Designing a minibinder against RteC

How does a small protein hold on to a surface where greasy side chains lie among charged ones? This site on the RteC protein from Mariniphaga sp. is largely helical, and it mixes aromatic and aliphatic groups, which favor burial, with lysines, arginines and asparagines, which need water or a polar partner. A binder has to cover the first kind without stranding the second.

The target, which may be one domain of the protein: MAIGWLINKGNTLSVAIEANRKLDEPIPTWTGKGIYLLEIILSTQEAGFINHGNLTTKFMTDYFAKVFNISIKDGSGGYGDMRGRVKSRTPCLDLMKKLLEEKMDRDDAKDRKRRK

The starting design, a minibinder of 93 residues in four helices: MSLDEQANKTLKQIVAVINELAKVNGIAPRSVRIFFELLADQDDPDDLIELLYNGLQIAKDASENNPEGKKLVKKFEKLIKKLEKLIKKMRAQ

All structures and outcomes here are computed rather than measured, with each effect judged by comparing how predicted interfaces score. Each trial makes one or more replacements in the working design, meaning the best binder so far.

1. What happens if two binder side chains grow longer, with D4E in helix 1 and A40R in helix 2? Asp4 only grazes target Trp5, while Ala40 rests on target Leu13 and hydrogen bonds through its backbone to target Lys9. Predicted binding is about the same, so neither replacement is kept. Glu4 lies against target Ala2 and Trp5, and Arg40 adds target Ile17 and a hydrogen bond to Ser14. Losses elsewhere, including the bond from binder Asn8 to target Thr12, may offset these gains.

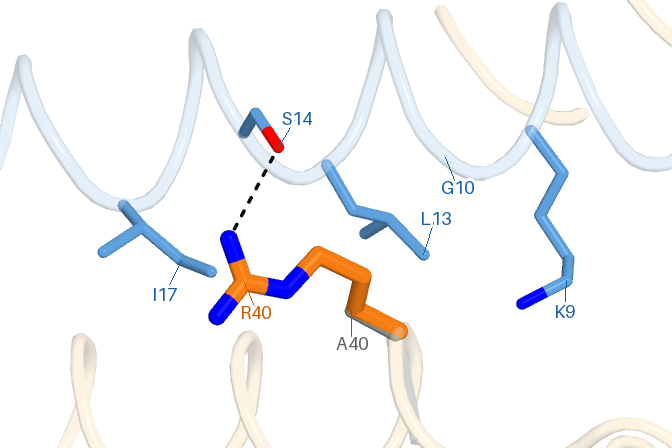
A40R is shown with the old side chain in gray, the new one in orange, and target Lys9, Gly10, Leu13, Ser14 and Ile17 in blue. Here and below, any dashes link polar atoms that lie close in one sampled model; the text goes by what most predictions agree on, which may be fewer bonds.

2. Does it matter where a side chain branches, as with I87L in helix 4? Binder Ile87 has no lasting contact with the target. The variant is level by the score, and isoleucine stays. Leu87 does reach target Met1 and Trp5, but this patch near the end of the target chain may be too exposed to reward more packing.

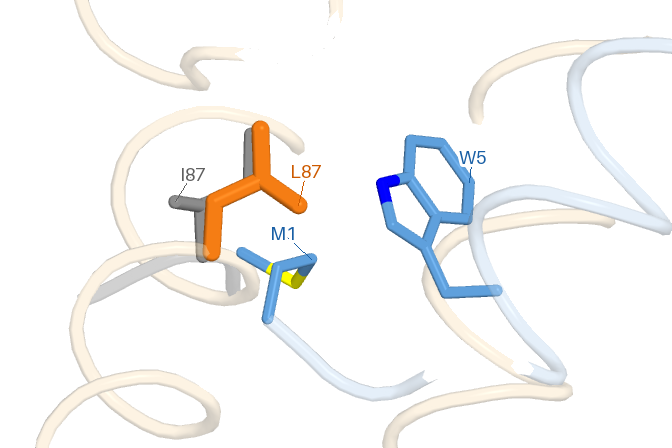
I87L is shown beside target Met1 and Trp5.

3. What does A40R do alone? The small methyl group of binder Ala40 sits against target Leu13. The variant is predicted to bind about as well as the working design and is set aside. Arginine keeps the backbone bond to target Lys9 and again adds Ile17 and Ser14. Perhaps the cost of ordering a long, well-hydrated side chain cancels what those contacts earn.

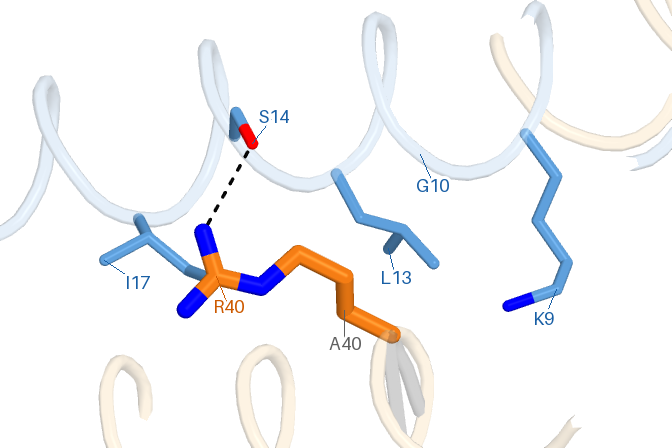
A40R appears with target Lys9, Leu13, Ser14 and Ile17.

4. How does the interface respond when an amide becomes an acid, with N8D in helix 1? Binder Asn8 hydrogen bonds to target Thr12. Expected binding hardly moves, and asparagine is retained. Asp8 gives up that bond and only brushes target Trp5, while binder Asp4 settles against the same ring. The bond to Thr12 therefore seems dispensable.

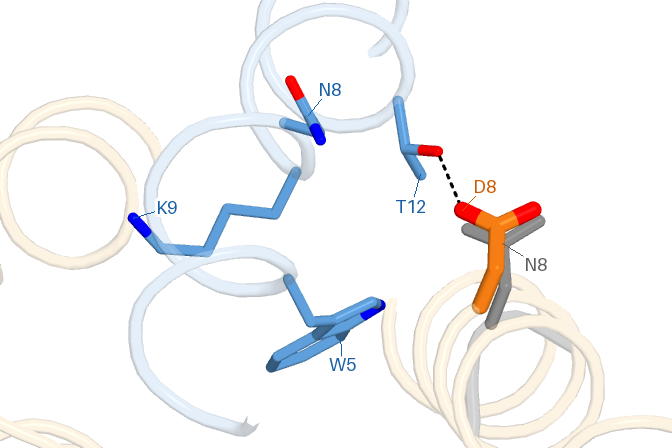
N8D is drawn among target Trp5, Asn8, Lys9 and Thr12.

5. What about reversing a charge, with K9E in helix 1? The binder's Lys9 makes no consistent contact with the target. No real change in binding is predicted, and the replacement is dropped. Glu9 finds no partner either, so the charge here probably faces solvent, where its sign matters little.

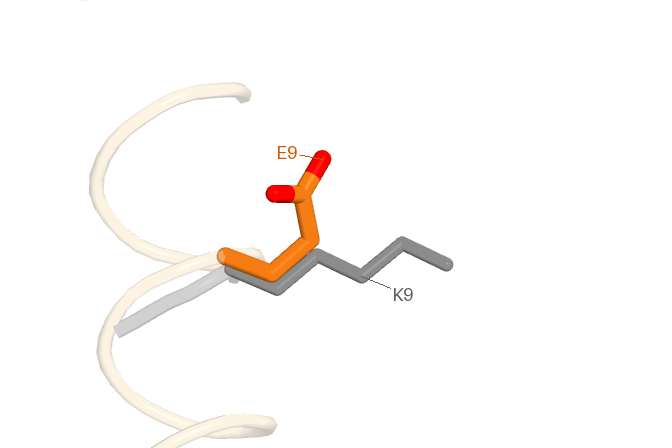
K9E is shown with no target residue close enough to draw.

6. What comes of removing a hydroxyl and adding a ring in helix 2, with S31A and A40F? Binder Ser31 hydrogen bonds to target Tyr63, and Ala40 touches target Leu13 and Lys9. The pair ties with the working design by the score and is not adopted. Ala31 scarcely meets Tyr63, whereas Phe40 spreads over target Gly10, Leu13 and Ile17. A loss and a gain may cancel, or both may be unimportant.

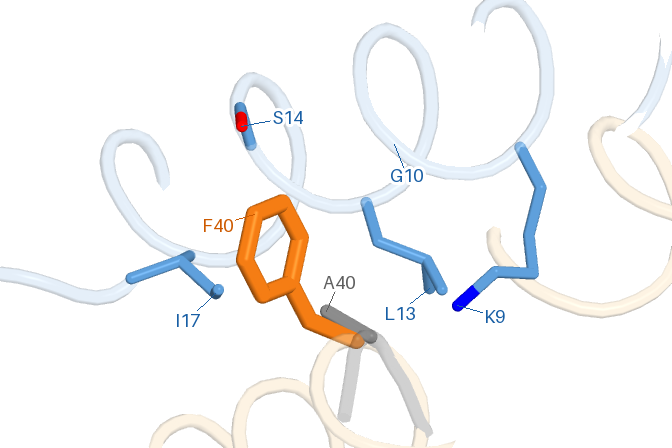
A40F is shown with target Gly10, Leu13, Ile17 and their neighbors.

7. How do P29S in helix 2 and E50Q in helix 3 fare together? Binder Pro29 skims target Asn20, and Glu50 leans on target Thr56. The variant is expected to be an equally strong binder, so the working design stands. Ser29 meets target Lys22, while Gln50 makes only glancing contact with target Thr56 and Lys58. This looks like an exchange of one minor contact for another.

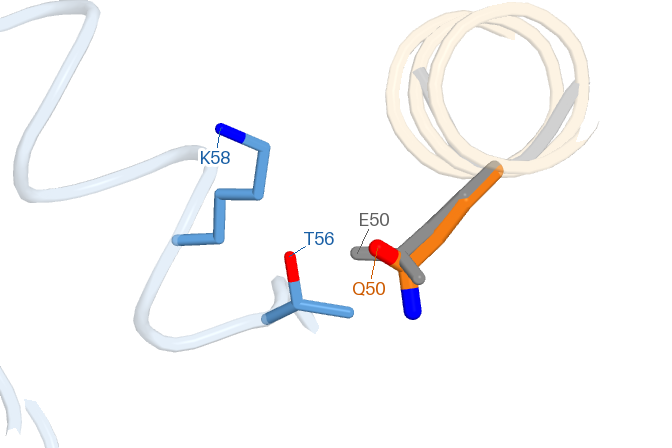
E50Q is drawn next to target Thr56 and Lys58.

8. Suppose helix 2 gains an acid and helix 3 loses one, through I34D and D61N: what follows? Binder Ile34 nestles against target Tyr63, Lys66 and Val67, and Asp61 hydrogen bonds to target Asn51. The pair is predicted to impair binding and is discarded. Neither new residue holds a steady contact, and binder Arg30, Ser31 and Phe35 lose contacts with target Val67, Tyr63 and Phe59, respectively. A carboxylate is costly to bury on a nonpolar patch, which makes Asp34 the likelier cause, although Asn61 may contribute.

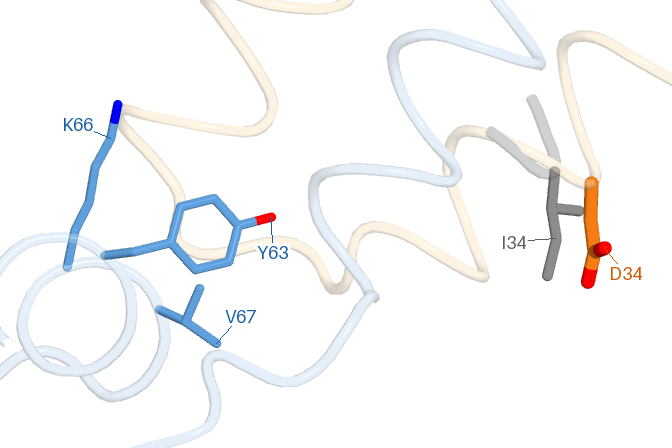
I34D is shown with target Tyr63, Lys66 and Val67.

9. What if one side chain gains a carbon and another loses one, with D4E in helix 1 and L51V in helix 3? Binder Asp4 just reaches target Trp5, and Leu51 lies on target Phe59. This variant is predicted to bind better and becomes the working design. Glu4 rests on Trp5, Val51 still meets Phe59, and binder Asn8 moves its hydrogen bond from target Thr12 to Trp5. Since D4E brings no gain alongside A40R in trial 1, a better fit of the compact valine is plausible, but this trial cannot separate the two.

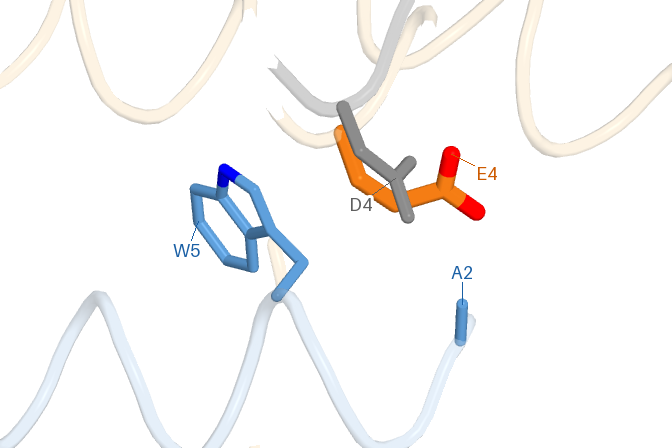
D4E appears beside target Ala2 and Trp5.

10. How does A40R behave now that Glu4 and Val51 are in place? Binder Ala40 still touches target Leu13 and bonds through its backbone to target Lys9. The result is neither superior nor inferior by the score, and alanine remains. Arg40 reaches target Ser14 and Ile17 as before, which suggests that the adopted replacements leave its surroundings much the same.

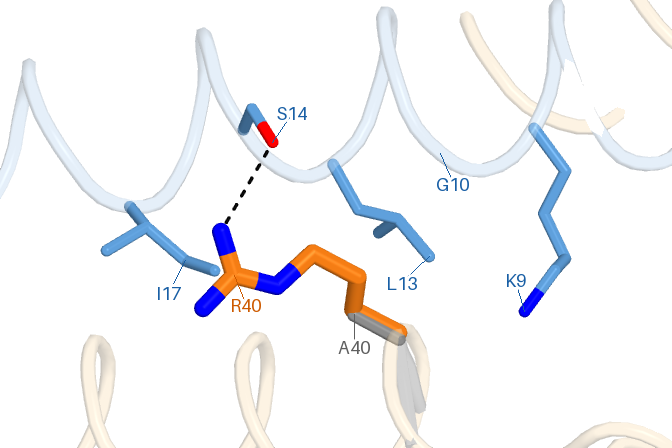
A40R is drawn against target Lys9, Leu13, Ser14 and Ile17.

11. What is the effect of cutting a long side chain back to a methyl group, with R33A in helix 2? Binder Arg33 lies across target Ile17, Asn20 and Arg21. The replacement is predicted to improve binding and is carried forward. Ala33 touches only Asn20, but binder Pro29 now also meets Asn20, and binder Glu37 forms salt bridges with target Arg21 and Lys66. Removing a positive charge from beside Arg21 probably relieves repulsion, and that may outweigh the lost packing.

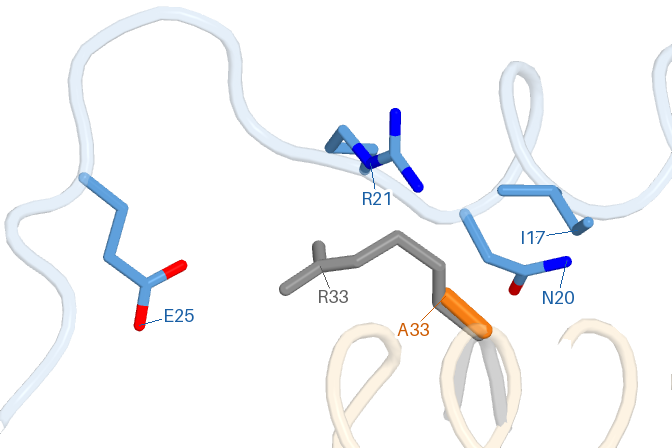
R33A is shown among target Ile17, Asn20, Arg21 and Glu25.

12. And if the same position takes a long, uncharged side chain, with A33M? Binder Ala33 contacts just target Asn20. The variant is expected to be a stronger binder, and it takes over as the working design. Met33 covers target Ile17, Asn20 and Arg21, although binder Glu37 loses both salt bridges and binder Phe36 leaves Ile17. Methionine seems to supply the reach of arginine without its charge, and that packing appears to be worth more than the salt bridges.

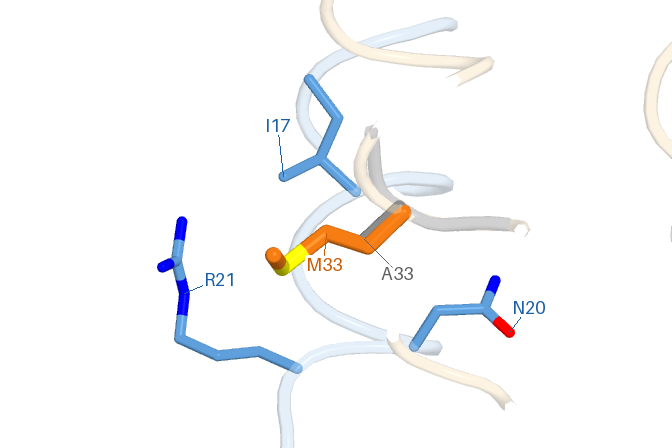
A33M is shown with target Ile17, Asn20 and Arg21.

13. What should we expect from R30K in helix 2 together with I58A in helix 3? Binder Arg30 now rests against target Glu25, and Ile58 against target Leu55 and Phe59. The pair is predicted to bind far worse and is rejected. Lys30 only skims target Asn20, Glu25 and Pro26, and Ala58 hardly reaches target Asn51 and Leu55. Lysine preserves the charge, whereas alanine uncovers a hydrophobic patch, so I58A is the main suspect, though it is not tested alone.

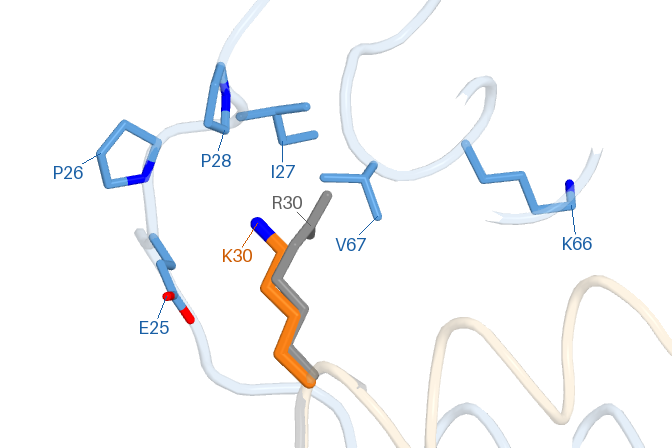
R30K is drawn with target Glu25, Pro26, Ile27, Pro28, Lys66 and Val67.

14. What does returning to the shorter acid do, with E4D? Binder Glu4 lies against target Gly4 and Trp5 and hydrogen bonds to the backbone of Trp5. Predicted binding is essentially unchanged, and Glu4 stays. Asp4 only brushes target Ala2 and Trp5, while binder Asn8 returns to target Thr12 and binder Met90 meets Trp5. Either acid seems to serve, which points to Val51 as the likelier source of the gain in trial 9.

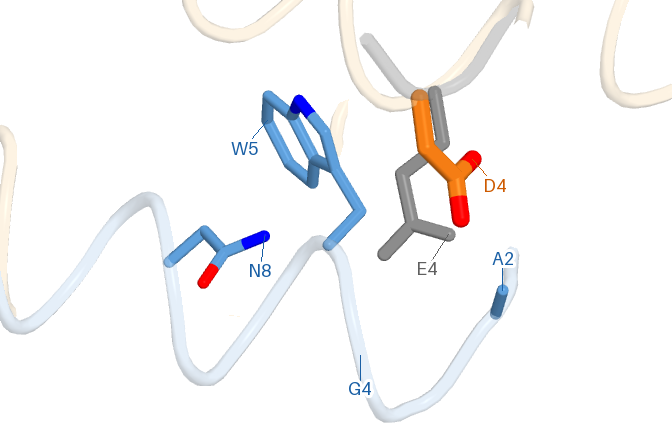
E4D appears with target Ala2, Gly4, Trp5 and Asn8.

15. With binder Met33 now on target Ile17, what does A40R bring? Binder Ala40 has its usual partners, target Lys9 and Leu13. The variant is expected to be neither a stronger nor a weaker binder and is not kept. Arg40 touches target Ser14 and Ile17 and bonds to the serine, and binder Phe36 regains Ile17. These additions seem to count for little, perhaps because every residue tried here already supplies the backbone bond and the contact with Leu13.

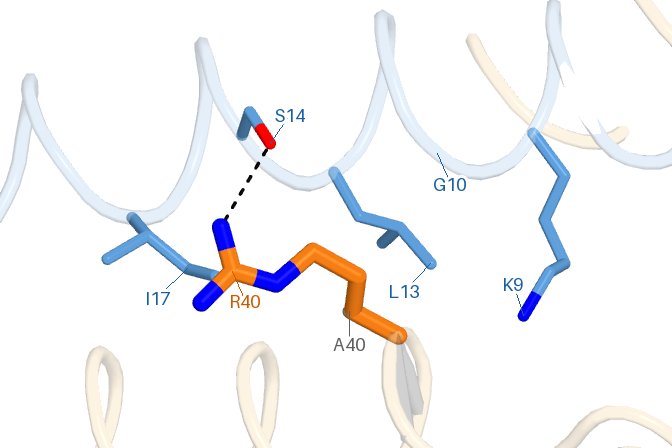
A40R is shown near target Lys9, Leu13, Ser14 and Ile17.

16. How are two branched aliphatic residues received, with P29L in helix 2 and D61I in helix 3? Binder Pro29 sits on target Asn20, and Asp61 touches and hydrogen bonds to target Asn51. The variant is inferior by the score, so both replacements are dropped. Leu29 nearly loses Asn20, and Ile61 lies against target Asn51 and His52 without the side-chain bond. This polar loop may prefer aspartate, as trial 8 would also allow, but in both trials a second replacement could be responsible.

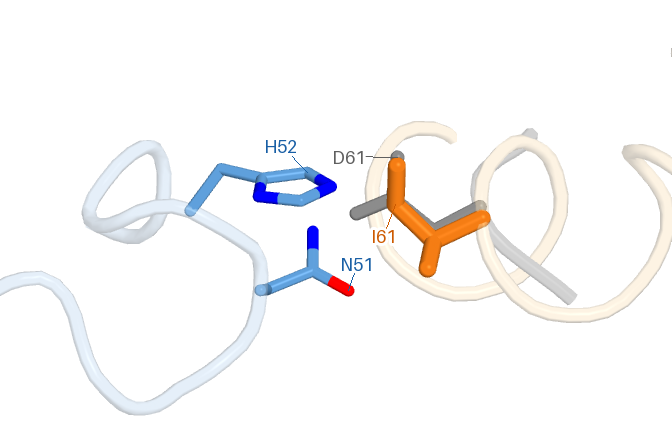
D61I is drawn beside target Asn51 and His52.

17. What does a proline do near the start of helix 2, with S31P? Binder Ser31 hydrogen bonds through its backbone to target Tyr63. The replacement is predicted to leave binding much as it is, and serine is retained. Pro31 keeps only a faint contact with Tyr63. Helices often tolerate proline in their first turn, and, in keeping with trial 6, the bond to Tyr63 seems to contribute little.

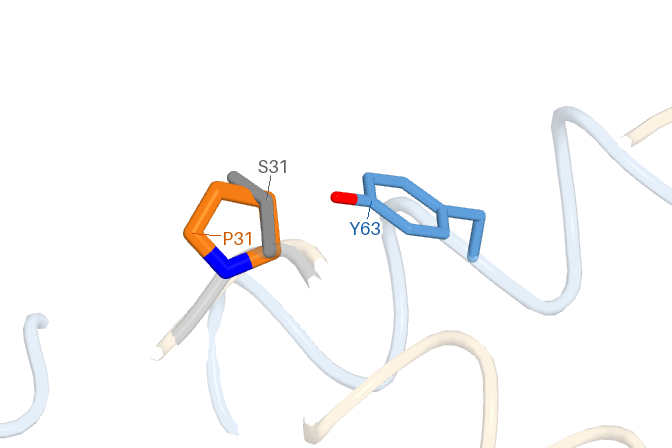
S31P is shown next to target Tyr63.

18. What happens when two opposite charges come in, with N8D in helix 1 and M33R in helix 2? Binder Asn8 bonds to target Trp5 and touches the target's own Asn8, while Met33 covers target Ile17, Asn20 and Arg21. The variant is expected to be a much weaker binder and is not adopted. Asp8 bonds to both target Trp5 and Asn8. Arg33 gains a salt bridge with target Glu25 but leaves Arg21, and binder Pro29 loses target Asn20. Because N8D is neutral in trial 4, and trials 11 and 12 rank arginine below alanine and methionine, the restored positive charge is the probable cause.

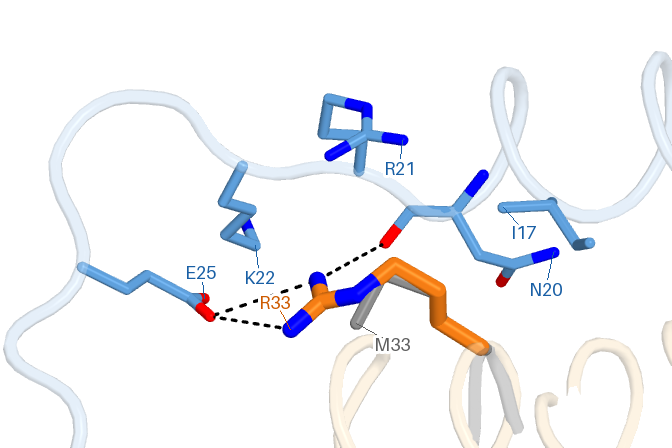
M33R appears among target Ile17, Asn20, Arg21, Lys22 and Glu25.

The best design overall comes from trial 12. It carries D4E, L51V and R33M relative to the start and is predicted to bind far better, with a confidently modelled interface.

Its sequence: MSLEEQANKTLKQIVAVINELAKVNGIAPRSVMIFFELLADQDDPDDLIEVLYNGLQIAKDASENNPEGKKLVKKFEKLIKKLEKLIKKMRAQ

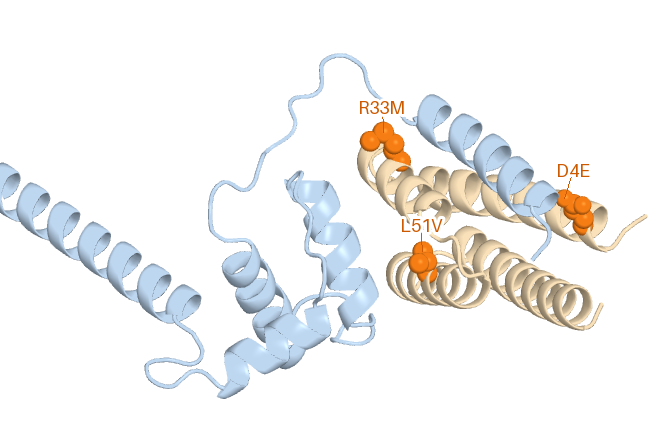
The whole final complex shows the target in pale blue, the binder in pale orange, and the side chains that differ from the start as orange spheres.

So what does this target want from a binder? The predictions favor nonpolar cover for its nonpolar patches. The clearest case is binder position 33, where a long, neutral methionine lies over target Ile17, Asn20 and Arg21. Paired replacements suggest, less directly, keeping Ile34 against target Tyr63, Lys66 and Val67, Ile58 against target Leu55 and Phe59, and a compact valine at 51 beside Phe59. Aspartate at 61 may be worth keeping for its bond to target Asn51. Binder Leu11, Leu38 and Asn54 and the backbone bonds to target Lys9 also form part of the modelled interface, though their importance is untested.

The predictions disfavor arginine at binder position 33, and probably an acid at 34 or a very small side chain at 58. They are largely indifferent to the replacements tried at binder positions 4, 9, 31, 40 and 87, where an added contact or hydrogen bond does not by itself bring better predicted binding.